Nanobody variants against a YozE SAM-like domain protein

The target was a YozE SAM-like domain-containing protein from Rhodospirillales, or possibly one domain of it. The nanobody's site spanned both helices and loops.

Target sequence: MIAVSDTIIVGHLIMYRWPMTFREYIAQRRCGDNPQGDFVGDARRDRNFPDVQSWPGLKLYLVRRGACEEAIAAAQIVWQGYRAALRRQAGA

Starting nanobody (VHH): QLQLVESGGGLVQAGGSMRLSCAASRNIERLPVGWHRQAPGKQRELVAKIVNIFIDYADSVKGRFTISRDNTKNTVYLQMNSLKVEDTAVYYCAARVFEELEVYWGQGTQVTVSS

Predicted complex (target, then binder):
Amino acid sequence: MIAVSDTIIVGHLIMYRWPMTFREYIAQRRCGDNPQGDFVGDARRDRNFPDVQSWPGLKLYLVRRGACEEAIAAAQIVWQGYRAALRRQAGA
Amino acid sequence: QLQLVESGGGLVQAGGSMRLSCAASRNIERLPVGWHRQAPGKQRELVAKIVNIFIDYADSVKGRFTISRDNTKNTVYLQMNSLKVEDTAVYYCAARVFEELEVYWGQGTQVTVSS
Repeated sequence: MIAVSDTIIVGHLIMYRWPMTFREYIAQRRCGDNPQGDFVGDARRDRNFPDVQSWPGLKLYLVRRGACEEAIAAAQIVWQGYRAALRRQAGA
Repeated sequence: QLQLVESGGGLVQAGGSMRLSCAASRNIERLPVGWHRQAPGKQRELVAKIVNIFIDYADSVKGRFTISRDNTKNTVYLQMNSLKVEDTAVYYCAARVFEELEVYWGQGTQVTVSS
């Protein structure tokens, strides 16, 4: 991931909450040539992809869609990356 | 850096329609873009957002408001129909850039719904 921070003028309130969702994470995440990238690409194109609130919720969706064990493992890695990104947003 | 400019606000009678525009300084196709509003004495709230192919609305506006995006113009729209006095607020456009974990805000546009 290559990121360049420009000078930014920020006009938001700390009390206002617009937390990043999993859908938002996968929309912007790099889509590598690997199982995780395959999951991200598939999720971006899946109009039925749920607004998941937890890993068990995401896993259930994938199982119901017939995802194989490898696909579920890739999704879990992507979910873990999302959780790490949330922690950085919160300053933890 | 990302700049956002809202336009289209003004005065409208209850039951009327209005369209807001949010013009961005760069491509926003895969960025989460949301319309937020703040009524006097209330906290700012998310009204509608679009990211990639996904669209979400606050319950209070479902069926009345429609968010859309024109990627060739780097612009997001909010079509507001069946407006109510309760929709009176300053409306803000906002976008999130993943790498910077920052939210960029426009200056806001006033929408006033009179009965």

Residues were numbered sequentially along each chain, with no antibody numbering scheme. All structures were predicted, and every effect on binding was a computational judgment of the modelled interface, not a measurement.

In the starting design, CDR1 lay against target Trp18, Glu24 and Gln28, while CDR2 met Arg23, Glu24, Arg44, Arg47 and Phe49. CDR3 reached across target Trp18, Met20, Tyr25 and Gln28 to Arg88 and Gln89, and framework residues covered target Tyr16. Each mutant was made from the running best and compared with it.

V33S/E100H ranked about level with the starting design and was not kept. In CDR1, Ser33 grazed target Trp18 just as valine had, and in CDR3 neither Glu100 nor His100 held a steady contact. The salt bridge from binder Arg96 to target Glu24 disappeared at no evident cost.

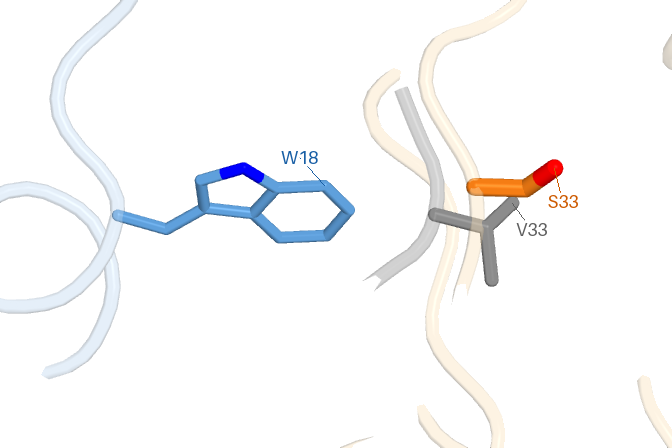
V33S beside target Trp18, with the old side chain in gray, the new one in orange and the target in blue. In every panel, a dashed line is a polar contact in that particular model; the text counts only contacts that most of the models share.

A95L/V97I also made no clear difference, so the starting design stayed. Before and after, these CDR3 positions only brushed target Trp18 and Gln28, respectively, so the added hydrophobic bulk apparently found little to cover.

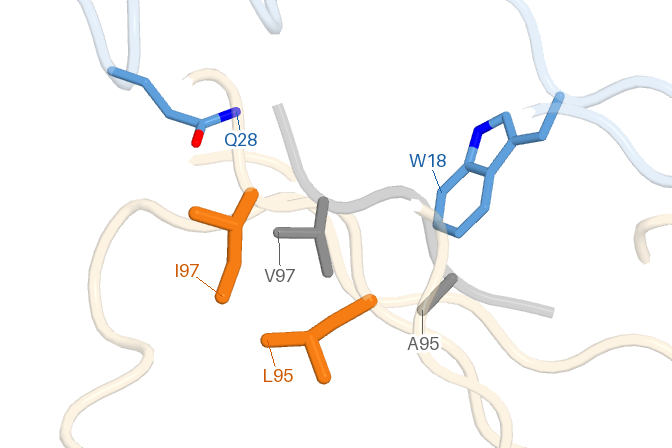
A95L/V97I with target Trp18 and Gln28.

N52L/F98L outperformed the starting design in silico and became the running best. In CDR2, Asn52 had hydrogen bonded to the backbone of target Arg44, whereas Leu52 rested against Ala27 and Arg44. In CDR3, Leu98 kept the phenylalanine's contacts with target Met20, Tyr25 and Gln28, including the backbone hydrogen bond to Gln28. Binder Arg96 gained its own backbone bond to that glutamine. Leucine plausibly suited the alanine methyl and the arginine's aliphatic stem, but neither mutation could be credited alone.

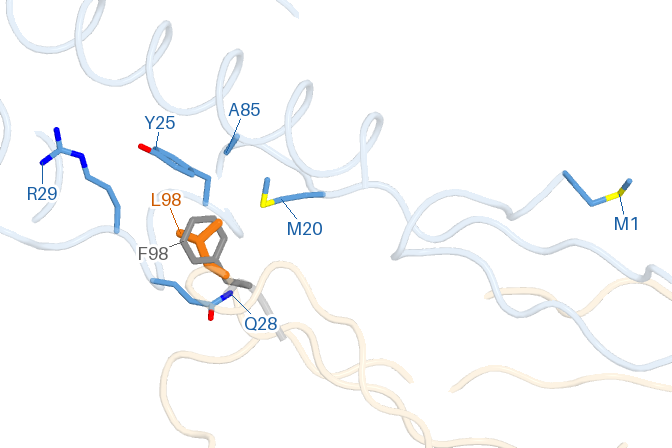
F98L among target residues including Met20, Tyr25 and Gln28.

I53T ranked better and was carried forward. Ile53 in CDR2 had leaned on target Arg47, which the smaller threonine hardly reached. Binder Phe54 gained contact with that arginine and binder Arg30 with target Ala27, while binder Asp56 lost its salt bridge to target Arg23. The benefit may have come from neighbors settling differently, though these mixed changes gave no clear explanation.

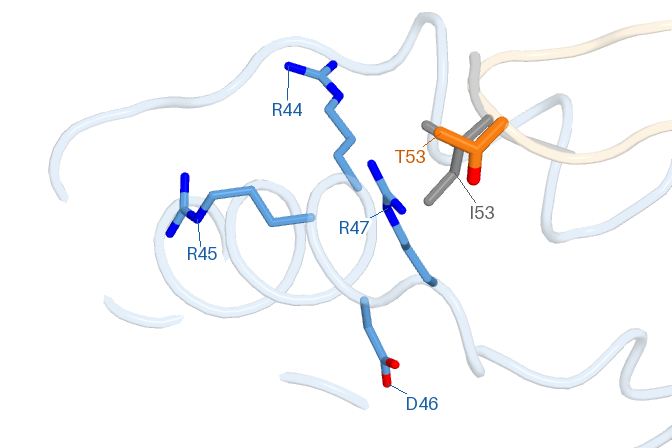
I53T next to target Arg44, Arg45, Asp46 and Arg47.

V51W underperformed the running best in silico and was dropped. Val51 in CDR2 had sat against target Glu24. Tryptophan reached Arg23 and Ala27 as well, but the pose shifted. Binder Leu46 and Lys49 gained contact with target Trp18, while in CDR1 Arg30 left target Ala27 and Leu31 left target Gln28. The indole was probably too large to fit without displacing the nanobody.

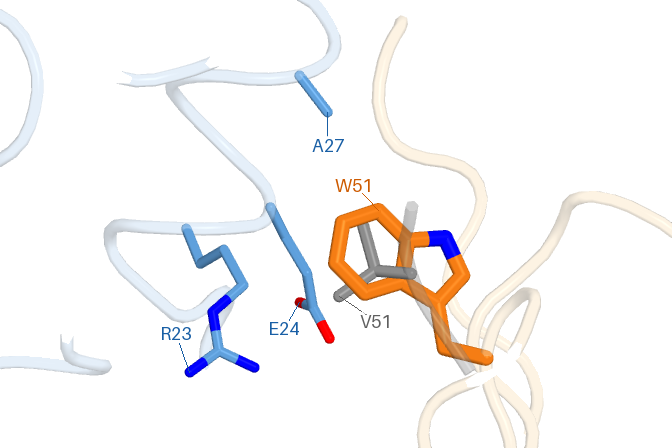
V51W with target Arg23, Glu24 and Ala27.

T53R left the ranking about where it was, and threonine stayed. The longer side chain lay along target Arg47, which Thr53 had only skimmed, but it also brought two positive charges together. Extra contact and repulsion may have cancelled out.

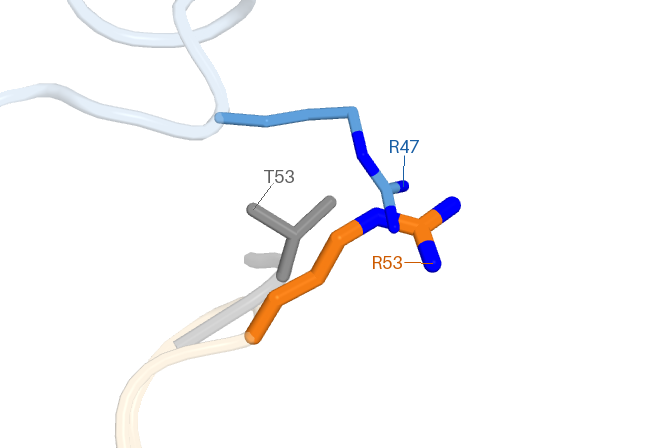
T53R alongside target Arg47.

F54W ranked better and joined the running best. Phe54 in CDR2 had contacted target Arg23 and Arg47. Trp54 spread across target Arg23, Ala43, Arg44 and Phe49 and hydrogen bonded to the backbone of Asp46. The salt bridge from binder Asp56 to target Arg23 returned, although binder Arg30 lost contact with target Ala27. Indole offers both a broad face and an NH donor, and this part of the target seemed able to use both.

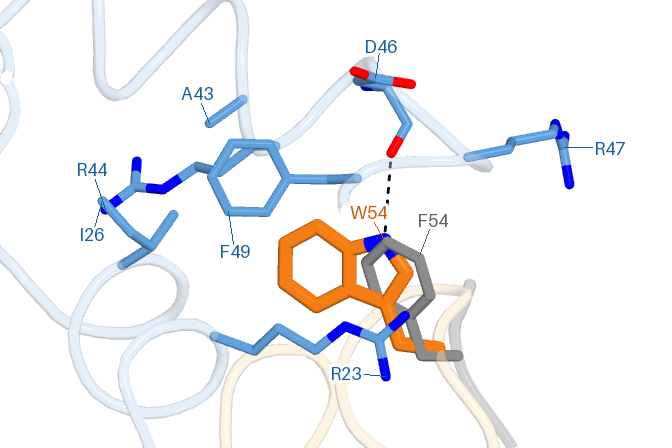
F54W amid target residues including Arg23, Ala43, Arg44, Asp46 and Phe49.

R30E/V103E ranked worse and was set aside. In CDR1, Glu30 removed a positive charge from near target Arg44 but made only glancing contact with target Ala27 and Gln28. In CDR3, Val103 had rested on target Trp18, whereas Glu103 merely brushed Trp18 and Gln89. Placing a carboxylate beside that aromatic ring was a plausible cause, although the two mutations were not separated.

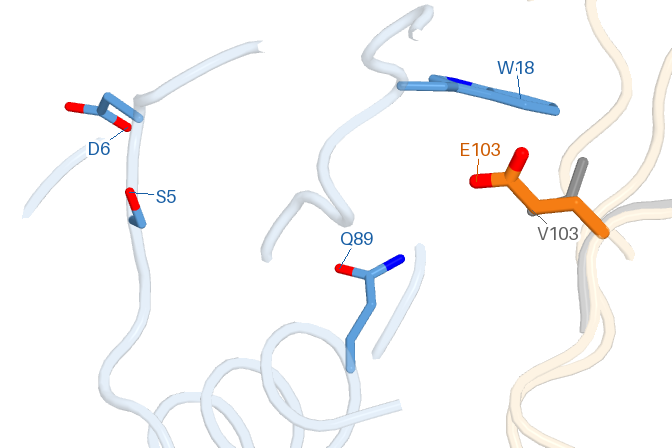
V103E with target Ser5, Asp6, Trp18 and Gln89.

L52Q underperformed in silico, so leucine was retained. Both side chains lay against target Ala27 and Arg44, and the contacts alone did not explain the drop. A polar amide was presumably a poorer partner than leucine for the nonpolar parts of those residues.

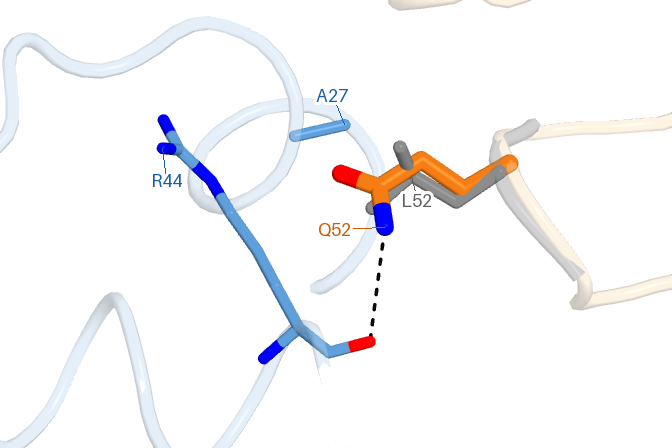
L52Q beside target Ala27 and Arg44.

I55T/E99R ranked on a par with the running best and was not adopted. Position 55 in CDR2 had no lasting target contact with either side chain. In CDR3, Glu99 had formed a salt bridge with target Arg30, and Arg99 put a like charge there instead. The bridge from binder Arg96 to target Glu24 was also lost, so the unchanged ranking suggested that neither ion pair contributed much.

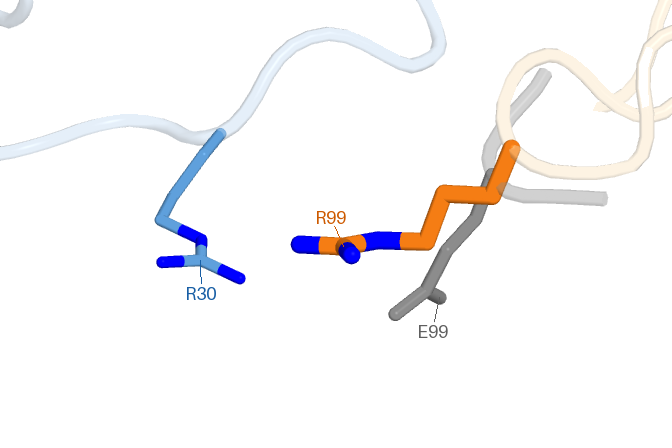
E99R near target Arg30.

R30Q made no appreciable difference to the ranking, and the binder kept its arginine. Glutamine removed the like charge near target Arg44 and lightly touched target Ala27, Gln28 and Arg44. The apparent repulsion therefore seemed to have cost little.

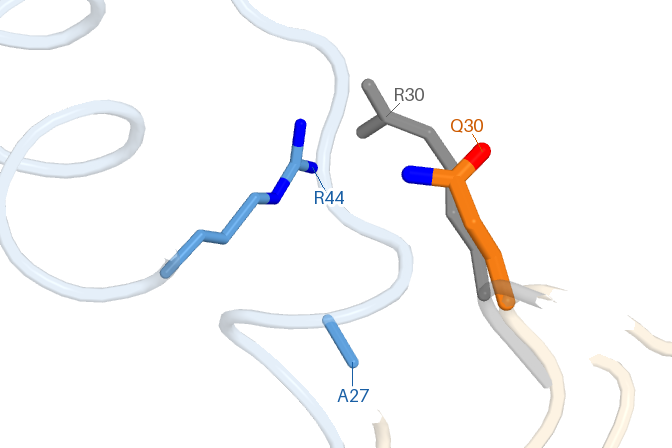
Binder mutation R30Q with target Ala27 and Arg44.

W54Y ranked worse, leaving tryptophan in place. Tyrosine still met target Arg23 and Phe49, and it hydrogen bonded to the backbones of both Ala43 and Asp46, but it lost the indole's close packing with Ala43 and Arg44. Broad ring coverage appeared to matter more here than an additional hydrogen bond.

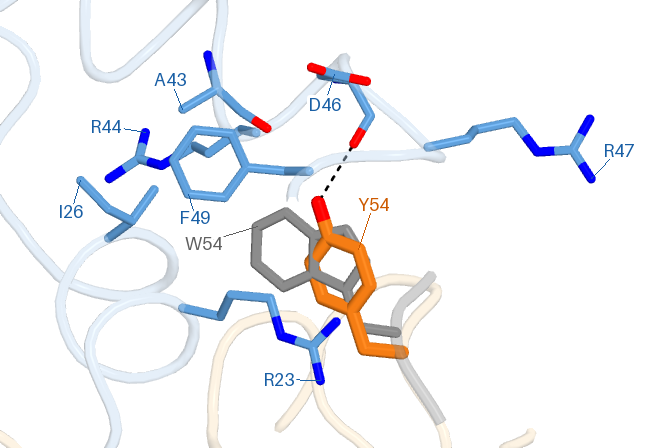
W54Y among target residues including Arg23, Ala43, Asp46 and Phe49.

V51I/L98G underperformed by a wide margin in silico and was discarded. Ile51 touched target Glu24 as valine had. Gly98 kept the backbone hydrogen bond to target Gln28 but had no side chain to lay against Met20, Tyr25 and Gln28. The pose moved, and binder Leu101 picked up target Met20 and Gln89. Lost packing and a more flexible CDR3 were the likelier explanation, though a contribution from Ile51 could not be excluded.

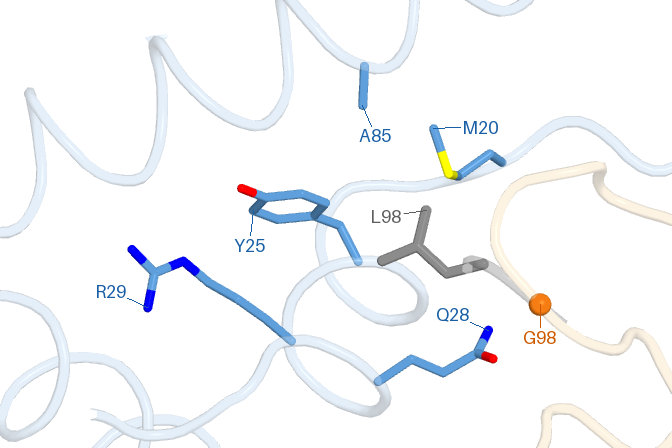
L98G with target Met20, Tyr25, Gln28, Arg29 and Ala85.

R96F/V103L ranked far better, and both CDR3 mutations were carried forward. Phe96 gave up the arginine's salt bridge to target Glu24 and its hydrogen bond to the Trp18 backbone. It kept the contacts with target Trp18 and Met20 and the backbone bond to Gln28, and it added Gln89, which binder Leu101 now reached too. Leu103 lay against target Trp18 as valine had. The patch around Trp18 and Met20 seemed to prefer hydrophobic cover to polar bonds, although each mutation's share of the gain was unknown.

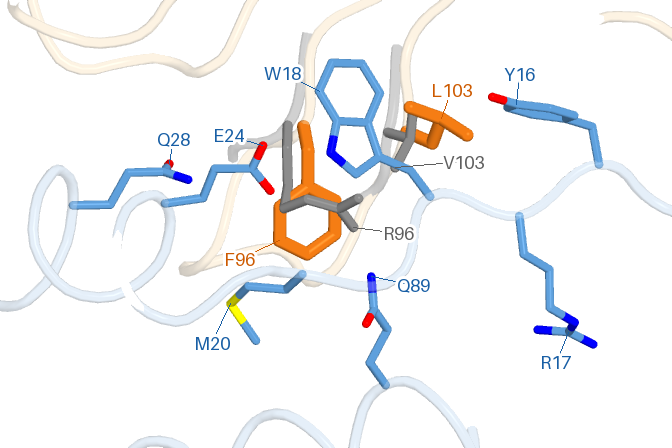
R96F/V103L with target residues including Trp18, Met20, Glu24, Gln28 and Gln89.

L98Q ranked worse than the new running best and was not kept. Glutamine preserved the contacts with target Met20, Tyr25 and Gln28 and the backbone hydrogen bond, so no missing contact accounted for the result. Partly burying an amide beside methionine and tyrosine may have carried a desolvation cost that leucine avoided.

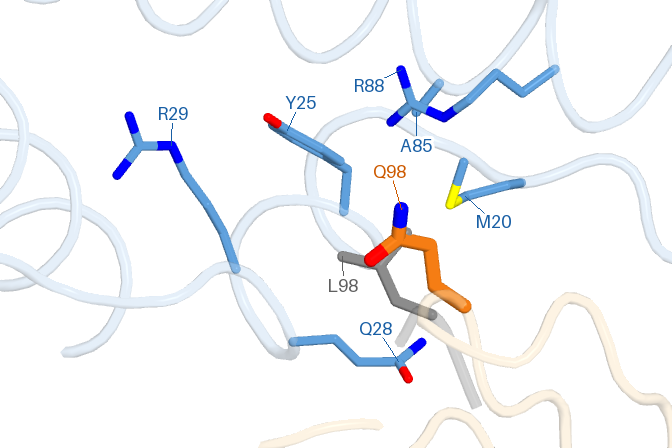
L98Q near target residues including Met20, Tyr25 and Gln28.

W54K fell far below the running best in silico and was rejected. Trp54 had spanned target Arg23, Ala43, Arg44 and Phe49, but with lysine the nanobody could not be placed reliably, so no new contacts could be read. A flexible cation was probably a poor substitute for a flat ring among the target's arginines.

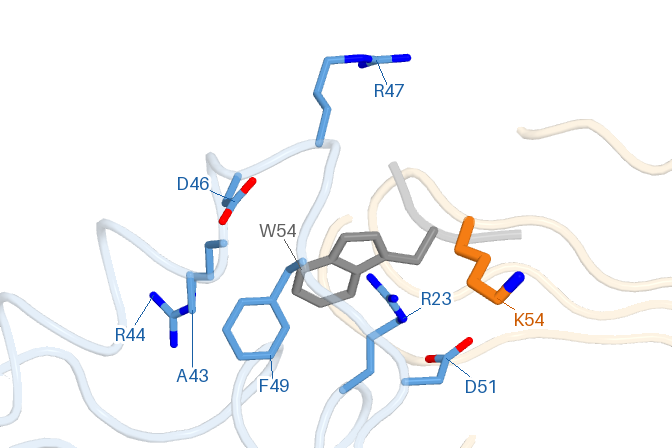
W54K with target residues including Arg23, Arg44, Asp46, Arg47 and Phe49.

R30P ranked worse, and arginine again stayed. In the running best, binder Arg30 by now lay against target Ala27 and Arg44 despite the like charge. Proline only grazed target Ala27 and Gln28, while binder Lys49 and Val51 gained contact with target Glu24. Since glutamine had earlier been tolerated with similarly light contacts, proline's constraint on the CDR1 backbone may have been the problem.

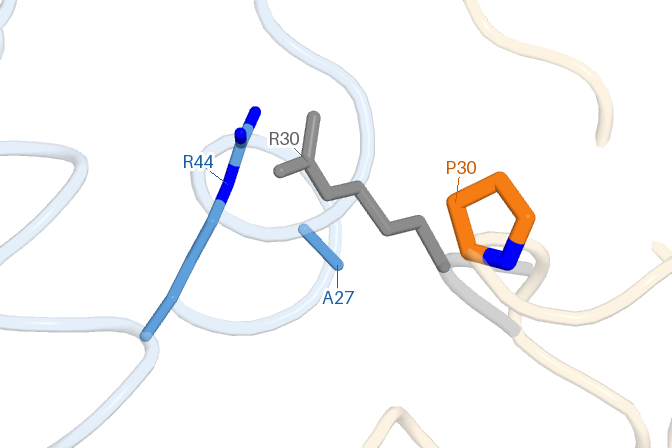
Binder mutation R30P beside target Ala27 and Arg44.

W54L underperformed heavily in silico and was not retained. The prediction gave no dependable pose to compare with the tryptophan's broad packing and its hydrogen bond to the backbone of target Asp46. Because uncharged leucine fared badly too, the lysine result probably reflected the missing ring and not just charge. Hydrophobicity alone did not appear sufficient.

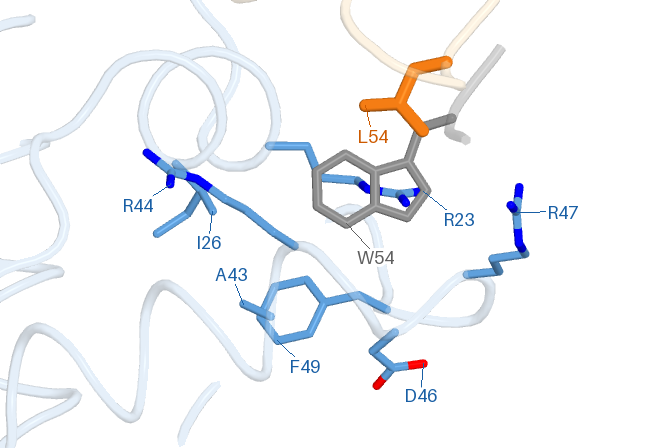
W54L amid target residues including Arg23, Ala43, Arg44, Asp46 and Phe49.

The best design overall carried N52L/I53T/F54W/R96F/F98L/V103L. It ranked far better than the starting design, and its interface was predicted with confidence.

Final nanobody: QLQLVESGGGLVQAGGSMRLSCAASRNIERLPVGWHRQAPGKQRELVAKIVLTWIDYADSVKGRFTISRDNTKNTVYLQMNSLKVEDTAVYYCAAFVLEELELYWGQGTQVTVSS

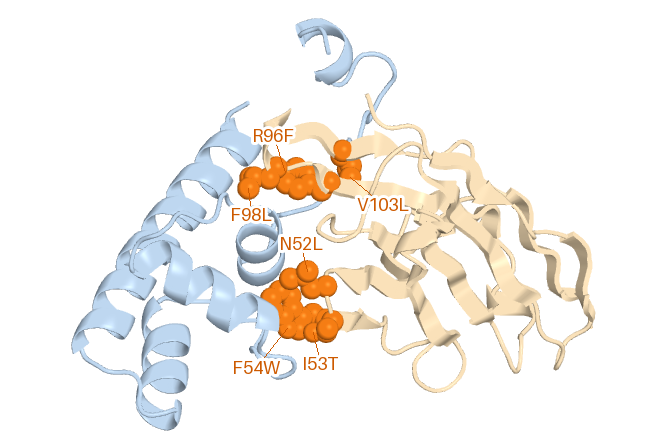
The whole final complex, with the target in pale blue, the binder in pale orange and the side chains that differ from the start as orange spheres.

Taken together, the predictions favored a binder that covered two areas of this target with aromatic and aliphatic side chains. In CDR2, they favored tryptophan at 54, lying across target Arg23, Ala43, Arg44 and Phe49 and bonding to the Asp46 backbone, with leucine at 52 against target Ala27 and Arg44. Threonine was preferred to isoleucine at 53, where arginine did about as well as threonine. In CDR3, they favored Phe96 and Leu103 as a pair over target Trp18, and Leu98 against target Met20, Tyr25 and Gln28. Framework His36 and Trp105 covered target Tyr16, and binder Lys49 and Asp56 paired with target Glu24 and Arg23, but none of these was varied.

The predictions disfavored a smaller ring or, above all, a nonaromatic side chain at binder position 54, as well as glutamine at 52 or 98, tryptophan's bulk at 51 and proline at 30. Gly98 and Glu103 were also suspect, though each appeared only in a double mutant. Charge matching at binder positions 30 and 99 seemed to matter little, and predicted binding appeared to depend more on well-fitted nonpolar contact at 52, 54, 98 and the pair at 96 and 103.